The target is a FeoA family protein from Halobacteria. The site of interest is a patch of strands and adjoining loops, edged by helices and rich in arginine and threonine.

The target's sequence is: MGVTTSARRLSGVNAGQRVRIRTVPDDDVRAHLLRIGLLDGPVTCRSRISNGPVIVERNGTTVALGASVADRITVSSDAD

The starting binder is an antibody Fv: VH: EVKLLESGPGLVQPSQTLSLTCTVSGFSLTSYGVSWVRQPPGKGLEWIAAINRDGSTYYNSALKSRLSINRDTSKSQVFLKMNSLQTEDTAIYFCTRDTDDTGMDYWGPGTMVTVSS VL: DIQMTQSPPSLSASLGDKVTITCQASQDINIVVAWYQQKPGKAPRQLIRYASKPDLGTPSRFSGSGSGRDFSFSISNVASEDIASYYCLQQFDGRTFGAGTKLEIK

Computed backbone of the complex, before any changes:
């Protein structure tokens, strides 16, 4: 079945949406997300504070990503 | 040292199927993807197809119905097939290491494919 | 599909000039843009990634900027070795090259 792979900024993802993190331009942030397993598969956006942090979760691990960091991260939809 | 090398038939006739092979060395196909990019004589670059490190495939929508991209990771080879060739498919065909988001950083020298009766 | 509209299609410059090439995306593509130089008869060479980050070995007179939909690539102090065609590439969703800009030295 076809999978919609539309890309968007992480800062534009709504709470409850499931996405894959594709692009993390900041090397330190990328290394951290890799170490804690958030680049291994889809993450769920648990909350988004307007002009503030985005909270993402995978397998019980949660991370808050600041607004400017989230704005530069590219995700793809994992919706089906 | 990262290298990519295209191989193909050179001259083909219209309606035939093009088969190209990209042989890579210096990296694993499970660590980086490969894209095919073509360039008709005197014209610009046109992306054709990619196979990502996870094996998922992507195609230029205008060409998708004629294309198939596959790989053999153990042989470090990527294969492109294009059906129903026309003279407009005459181009240099490049394979390139596709990083998914930081560009196509290593390129093969390209192989010329001429589609002519 | 994302379109990348590159301008101008050709450019004529004097040695020492600063030239600017633009690409406009049909939608927001964040910063996921690379820039390429292709000298006649050669494979393209990547100069810029992430819209503004130079690749290893990129001469400092090459620069890029932009975010969202509008991107620029500039060559300061144009030299004779800069005779080439230049292309933008988006990888935000799929892959799309701009149509290219041919730079000539007068």
């Amino acid at each position: 079945m076809g999978v919609t792979t539309s890309a968007r900024r992480l800062s534009g993802v709504n709470a409850g949406q499931r996405v894959r993190i594709r692009t993390v331009p900041d090397d330190d942030v990328r290394a951290h997300l890799l170490r804690i397993g958030l680049l291994d598969g889809p993450v769920t956006c648990r909350s988004r504070i307007s002009n503030g942090p985005v909270i993402v979760e995978r397998n019980g691990t949660t991370v808050a990503l600041g607004a400017s960091v989230a704005d530069r991260i590219t995700v793809s939809s994992d919706a089906d | 040292e990262v290298k990519l090398l295209e191989s193909g038939p050179g001259l083909v006739q219209p309606s035939q199927t093009l088969s190209l092979t990209c042989t890579v060395s210096g990296f694993s196909l499970t660590s980086y993807g490969v894209s095919w990019v073509r360039q008709p004589p005197g014209k610009g670059l046109e992306w054709i197809a990619a196979i990502n490190r996870d094996g998922s495939t992507y195609y230029n929508s205008a060409l998708k119905s004629r294309l198939s991209i596959n790989r053999d990771t153990s042989k470090s080879q990527v294969f492109l097939k294009m059906n129903s060739l026309q003279t407009e498919d005459t181009a240099i065909y490049f394979c390139t290491r596709d990083t998914d988001d930081t560009g196509m950083d290593y390129w093969g020298p390209g192989t010329m494919v001429t589609v002519s009766s | 599909d994302i379109q990348m509209t590159q301008s101008p299609p050709s450019l004529s410059a004097s040695l020492g000039d600063k030239v600017t090439i633009t690409c406009q995306a049909s939608q927001d593509i964040n910063i996921v843009v690379a820039w390429y130089q292709q000298k006649p008869g050669k494979a393209p060479r990547q100069l810029i990634r992430y819209a503004s980050k130079p690749d290893l070995g990129t001469p400092s007179r090459f620069s890029g900027s932009g975010s969202g939909r509008d991107f620029s690539f500039s060559i300061s102090n144009v030299a004779s070795e800069d005779i080439a065609s230049y292309y933008c590439l988006q990888q935000f969703d799929g892959r799309t090259f701009g149509a290219g800009t041919k730079l000539e030295i007068k």

HC and LC mark the binder's heavy and light chains, each numbered sequentially rather than by an antibody scheme. All structures and changes in binding described here are computed, with none measured in the laboratory.

The first candidate carries HC D101Y, in CDR-H3, where the aspartate rests against target Thr23 and hydrogen-bonds to it. The modelled interaction gets much weaker. No reliable binding arrangement emerges, perhaps because the large ring does not fit where the short aspartate sat.

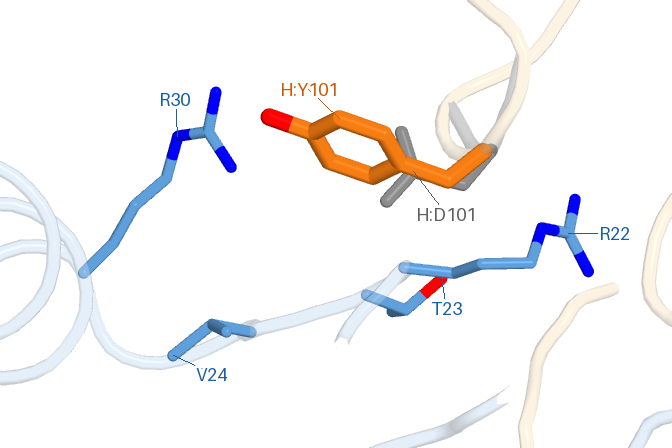
HC D101Y is overlaid on the earlier pose near target Arg22, Thr23 and Arg30, with the old side chain gray, the new one orange and target residues blue. Only one of the repeated predictions is pictured each time, with dashes for its possible hydrogen bonds; the text follows the consensus of the predictions, so the two can differ.

Next comes LC Y50L, in CDR-L2, replacing a tyrosine that lies against target Thr23 and Pro25. The modelled interaction gets stronger, and this becomes the best design so far. Leucine only grazes those residues, so added contact cannot explain the gain. A smaller aliphatic side chain may let the surrounding loops sit more comfortably.

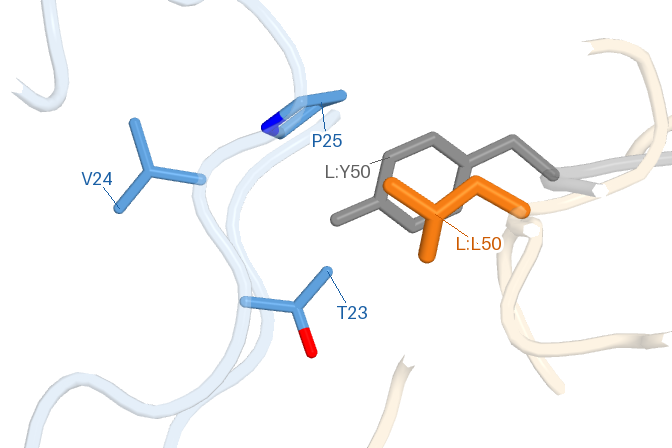
LC Y50L is shown with target Thr23, Val24 and Pro25.

HC D101Q returns to the aspartate that touches and hydrogen-bonds to target Thr23. This candidate has a far weaker modelled interaction. Its placement is uncertain, but the Thr23 contact may depend on a short side chain in the present arrangement.

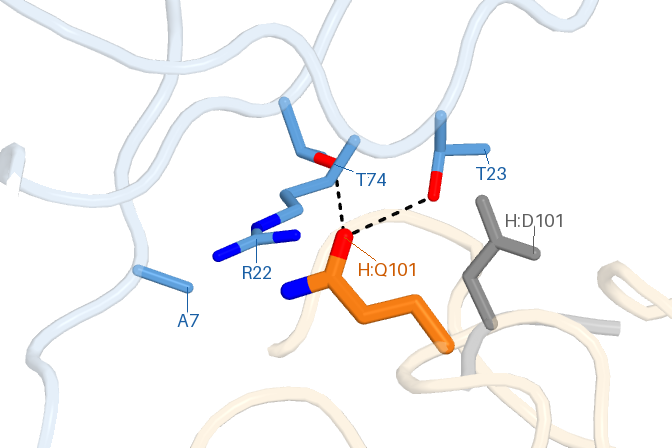
HC D101Q is shown with target Arg22, Thr23 and Thr74.

In CDR-L1, LC V32S replaces a valine that just brushes target Thr23 and Thr74. The modelled interaction strengthens, and the serine is kept. It makes only faint contact with Thr74, but the interface shifts elsewhere. HC Trp47 and Ala50 now meet target Val3, and HC Asn52 meets Gly2, while hydrogen bonds from HC Asp100 to Arg22 and HC Asp101 to Thr23 disappear. The smaller residue probably permits a reseating that engages the target's N-terminal tail.

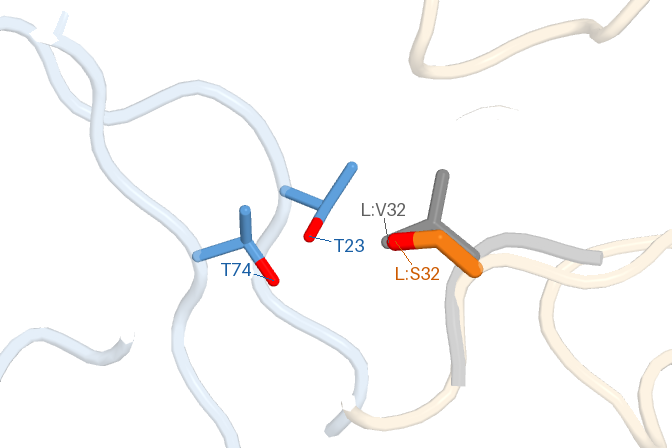
LC V32S is shown with target Thr23 and Thr74.

LC S32D then changes that serine, which sits at the edge of contact with target Thr74. The modelled interaction weakens sharply, and the complex has no dependable geometry. A carboxylate here would probably give up water without finding a charged partner.

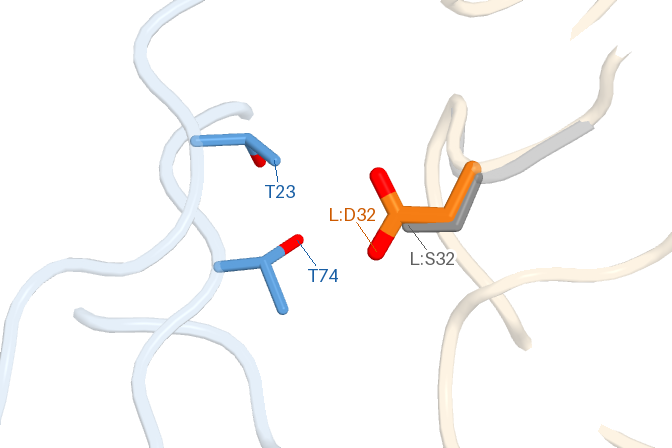
LC S32D is overlaid on the earlier pose beside target Thr23 and Thr74.

The next candidate combines LC N30S and LC D93S. LC Asn30 hydrogen-bonds to target Arg9, Thr74 and the backbone of Asp71 and Arg72, and leans on both arginines. LC Asp93, in CDR-L3, touches target Thr5. The modelled interaction is essentially unchanged, and neither mutation is kept. LC Ser30 retains only contact with Arg9, and LC Ser93 skims Thr4 and Thr5. The contacts do not explain why losing those hydrogen bonds costs so little.

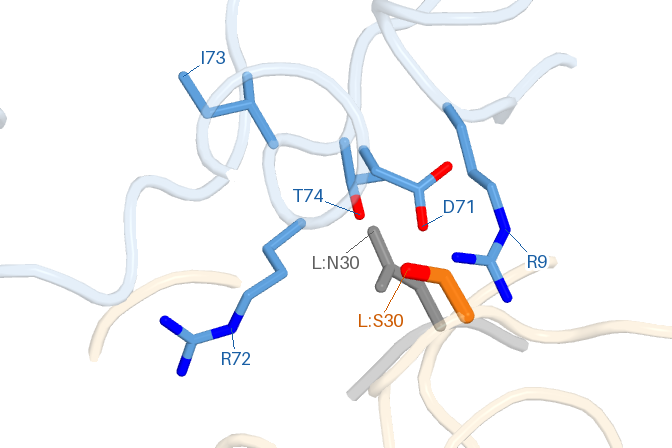
LC N30S is shown with target Arg9, Asp71, Arg72 and Thr74.

LC N30S is now paired with HC N52D. The light-chain asparagine has the network just described, while HC Asn52, in CDR-H2, touches target Gly2 and hydrogen-bonds to the Val3 backbone. A much weaker modelled interaction results, with no trustworthy pose. Suspicion falls on HC N52D, since LC N30S was tolerated in the previous pair and aspartate lacks the amide's hydrogen-bond donor. Neither mutation is tested alone, however.

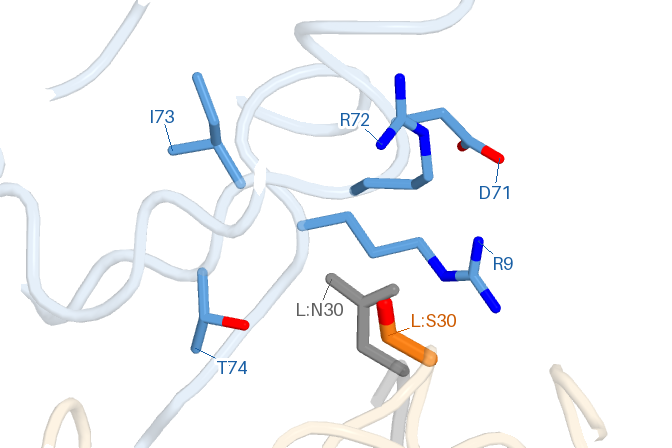
LC N30S is shown among target Arg9, Asp71, Arg72 and Thr74.

HC D101Q is tried on the present design, where the aspartate forms a salt bridge with target Arg30. The modelled interaction gets stronger, giving a new best design so far. Glutamine lies along Arg30 and hydrogen-bonds to the Val24 backbone, although HC Asp100 loses touch with Thr23. The same mutation was harmful before LC V32S, which suggests that the reseated loop now has a use for the longer amide. A mutation's value depends on its background.

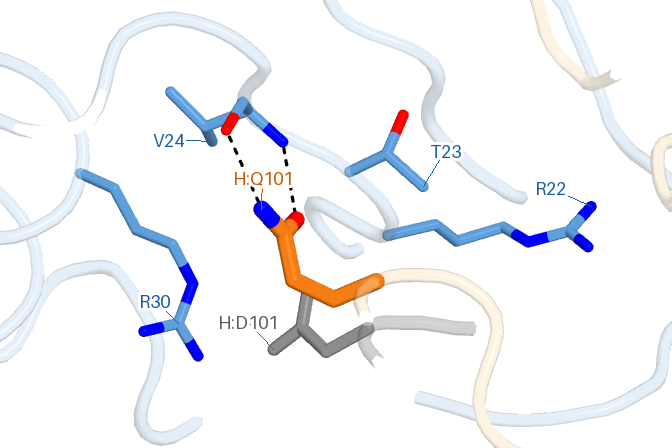
HC D101Q is shown with target Thr23, Val24 and Arg30.

LC D28Y and LC N30K come together in CDR-L1. LC Asp28 forms a salt bridge with target Arg9, and LC Asn30 hydrogen-bonds to Arg9, Thr74 and the Asp71 backbone. The modelled interaction becomes far weaker, and no convincing complex forms. Removing an acid while adding a lysine plausibly sets this loop against target Arg9 and Arg72.

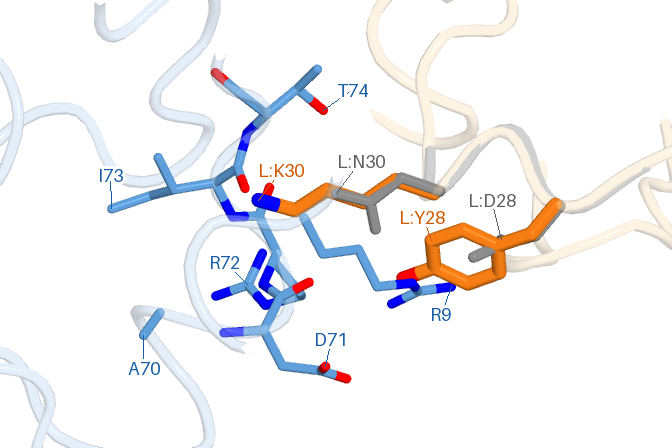
LC D28Y and LC N30K are overlaid on the earlier pose near target Arg9, Asp71, Arg72 and Thr74.

LC D28Y alone replaces just the salt-bridge partner of target Arg9. Again the modelled interaction gets much weaker. Tyrosine scarcely reaches Arg9 or Asp71, and LC Asn30 also loses its hold on Arg9. The aspartate seems to position that arginine for its neighbor, and its replacement is damaging even without the lysine.

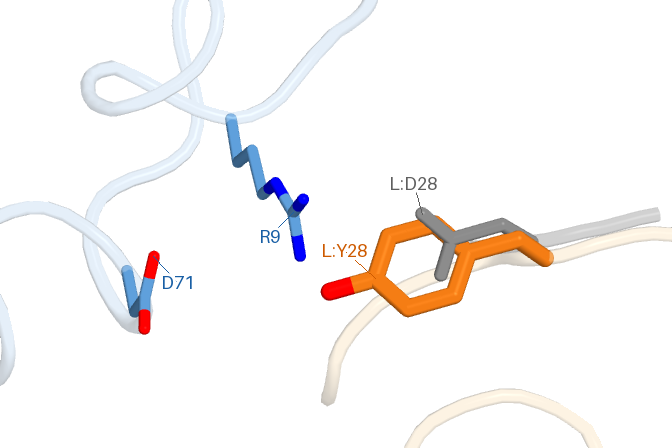
LC D28Y is shown with target Arg9 and Asp71.

LC D28S puts a small polar residue in place of the same Arg9-bound aspartate. This too greatly weakens the modelled interaction, leaving the pose unresolved. Since large and small neutral residues both fare badly, the missing charge is the likeliest cause.

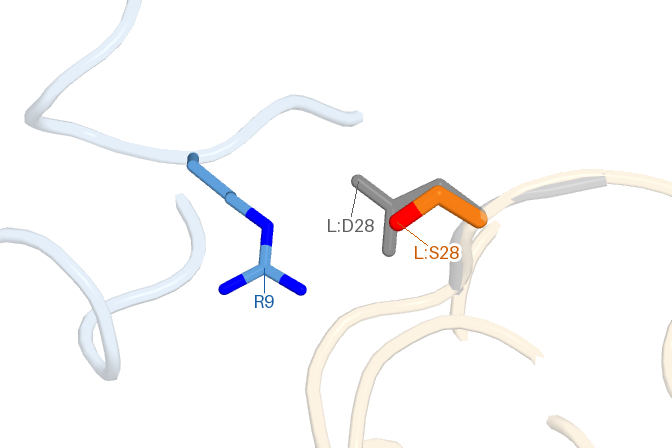
LC D28S is overlaid on the earlier pose beside target Arg9.

In CDR-L3, LC F92Y is combined with LC G94F. LC Phe92 lies against target Ala7, Arg8 and Thr74, with a backbone hydrogen bond to Arg22. LC Gly94 pairs its backbone with that of target Thr4. The modelled interaction grows stronger, and both mutations are carried forward. LC Tyr92 gives up Arg8 and Arg22 but stays against Ala7 and Thr74, adding a hydrogen bond to the Ala7 backbone. LC Phe94 keeps the Thr4 pairing and covers Thr5, while LC Asp93 also gains a bond to the Ala7 backbone. The loop appears to grip the tail better, though the credit cannot be divided between the mutations.

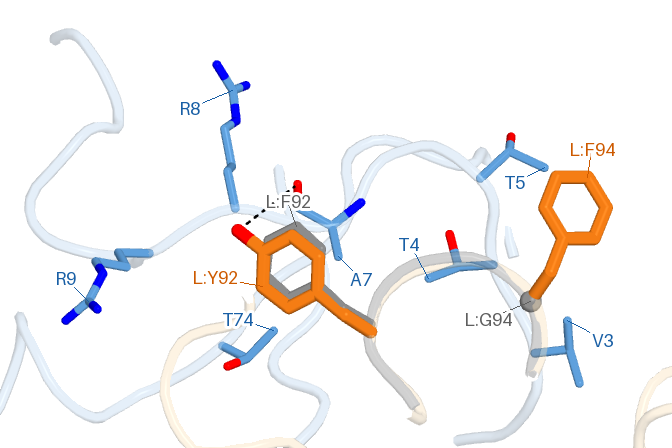
LC F92Y and LC G94F are shown with target Thr4, Thr5, Ala7 and Thr74.

LC D93S is next tested alone. The aspartate now touches target Thr5 and hydrogen-bonds to the backbone of Ser6 and Ala7. The modelled interaction gets weaker. Serine makes only glancing contact with Thr4 and Thr5, and HC Asp100 slips off Gly2. The carboxylate probably accepts bonds from backbone NH groups that serine cannot reach, a role it lacked when this mutation first appeared.

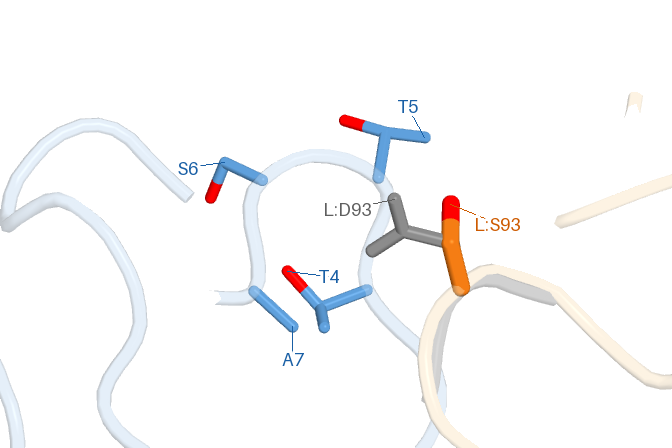
LC D93S is shown with target Thr4, Thr5, Ser6 and Ala7.

Another candidate pairs HC D54Y with HC D100R. HC Asp54 has no lasting target contact. HC Asp100 forms a salt bridge with target Arg22, touches Met1 and Gly2, and pairs with the Met1 backbone. The modelled interaction is far weaker, and the binder finds no settled position. Charge reversal facing Arg22 is the natural suspect, although the tyrosine may contribute.

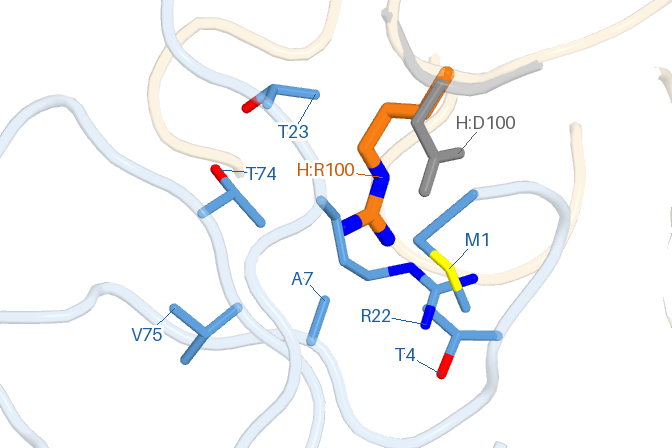
HC D100R is overlaid on the earlier pose near target Met1, Thr4 and Arg22.

LC L50H replaces the leucine that now rests against target Thr23. The modelled interaction weakens greatly. Histidine touches both Thr23 and Pro25, as the original tyrosine did, while HC Asp100 loses its packing against Met1. Both polar rings fare worse than leucine, suggesting that a nonpolar aliphatic shape matters more here than extra contact.

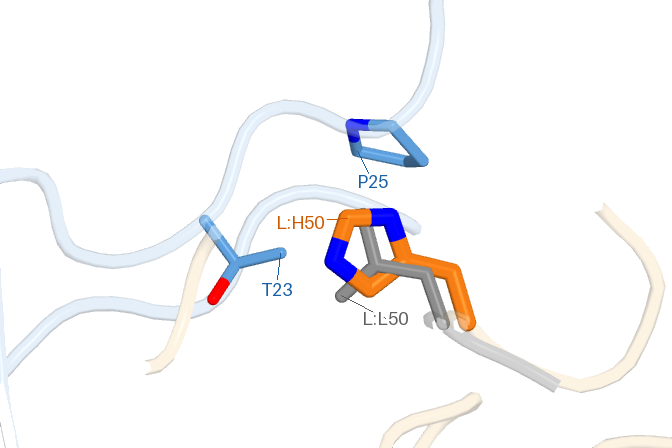
LC L50H is shown with target Thr23 and Pro25.

LC F94S removes the ring that covers target Thr5, at the position whose backbone pairs with Thr4. The modelled interaction gets much weaker, with no credible pose. Lost packing probably contributes, but glycine served here earlier without a ring, so serine may also disturb the loop's shape.

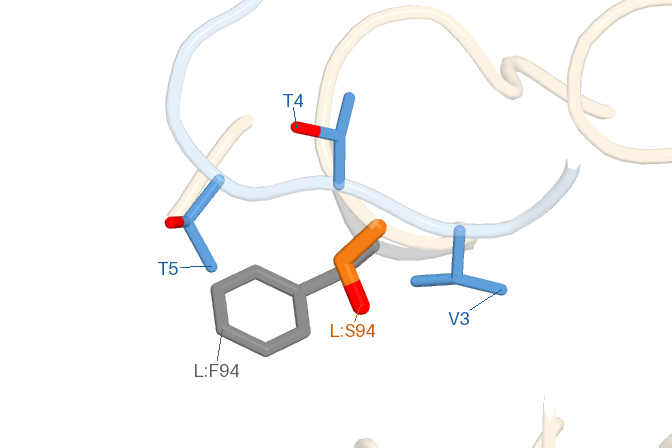
LC F94S is overlaid on the earlier pose beside target Val3, Thr4 and Thr5.

HC R53I changes a CDR-H2 arginine that only grazes target Met1. The candidate's modelled interaction is far weaker. Isoleucine sits against Met1, and HC Asp100 trades its Met1 backbone bond for contacts with Gly2, Val3 and Thr4. Meanwhile HC Trp47 loses Val3 and HC Tyr58 loses Thr4. The new hydrophobic contact may draw the tail out of a better position.

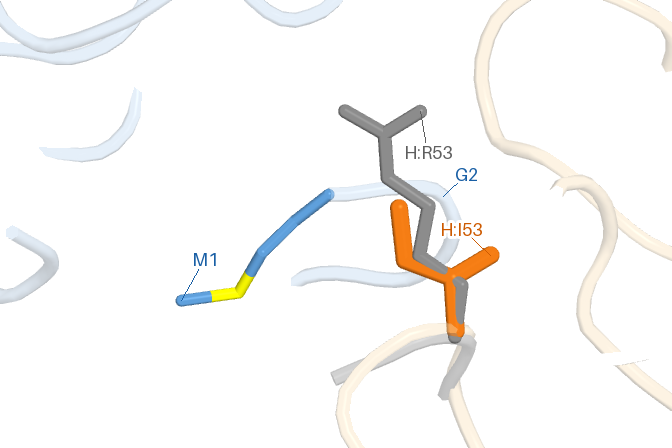
HC R53I is shown with target Met1 and Gly2.

The best design overall carries HC D101Q with LC V32S, Y50L, F92Y and G94F. Its interface is confidently predicted, and its modelled interaction is far stronger than that of the starting design.

Its sequence is: VH: EVKLLESGPGLVQPSQTLSLTCTVSGFSLTSYGVSWVRQPPGKGLEWIAAINRDGSTYYNSALKSRLSINRDTSKSQVFLKMNSLQTEDTAIYFCTRDTDQTGMDYWGPGTMVTVSS VL: DIQMTQSPPSLSASLGDKVTITCQASQDINISVAWYQQKPGKAPRQLIRLASKPDLGTPSRFSGSGSGRDFSFSISNVASEDIASYYCLQQYDFRTFGAGTKLEIK

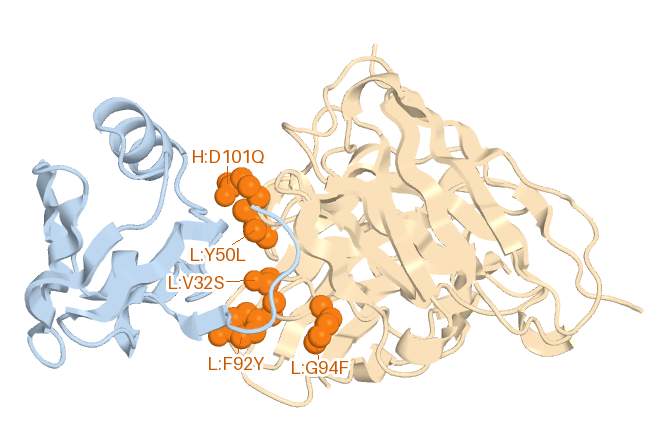
The final complex has the target in pale blue, the binder in pale orange and the side chains that differ from the start as orange spheres.

For this target, the predictions favor an acid facing each of two arginines: LC Asp28 at Arg9 and, on less direct evidence, HC Asp100 at Arg22. They also favor holding the N-terminal tail, Met1 to Ala7, through backbone hydrogen bonds and aromatic packing. LC Tyr92, Asp93 and Phe94 supply these on one side, with HC Trp47, Asn52 and Tyr58 on the other.

Around target Thr23 and Thr74, the preference is for modest, uncharged side chains: leucine at LC 50 and serine at LC 32. With that serine in place, glutamine suits HC 101, reaching the target's Val24 backbone and Arg30. LC Asn30 is well connected, but the evidence that it is essential is weak.

The predictions argue against neutral residues at LC 28, an acid at LC 32, polar rings at LC 50, serine at LC 93 or 94 in the final loop, and isoleucine at HC 53. Positive charge facing the target's arginines also looks unfavorable, though it appears only in paired mutations.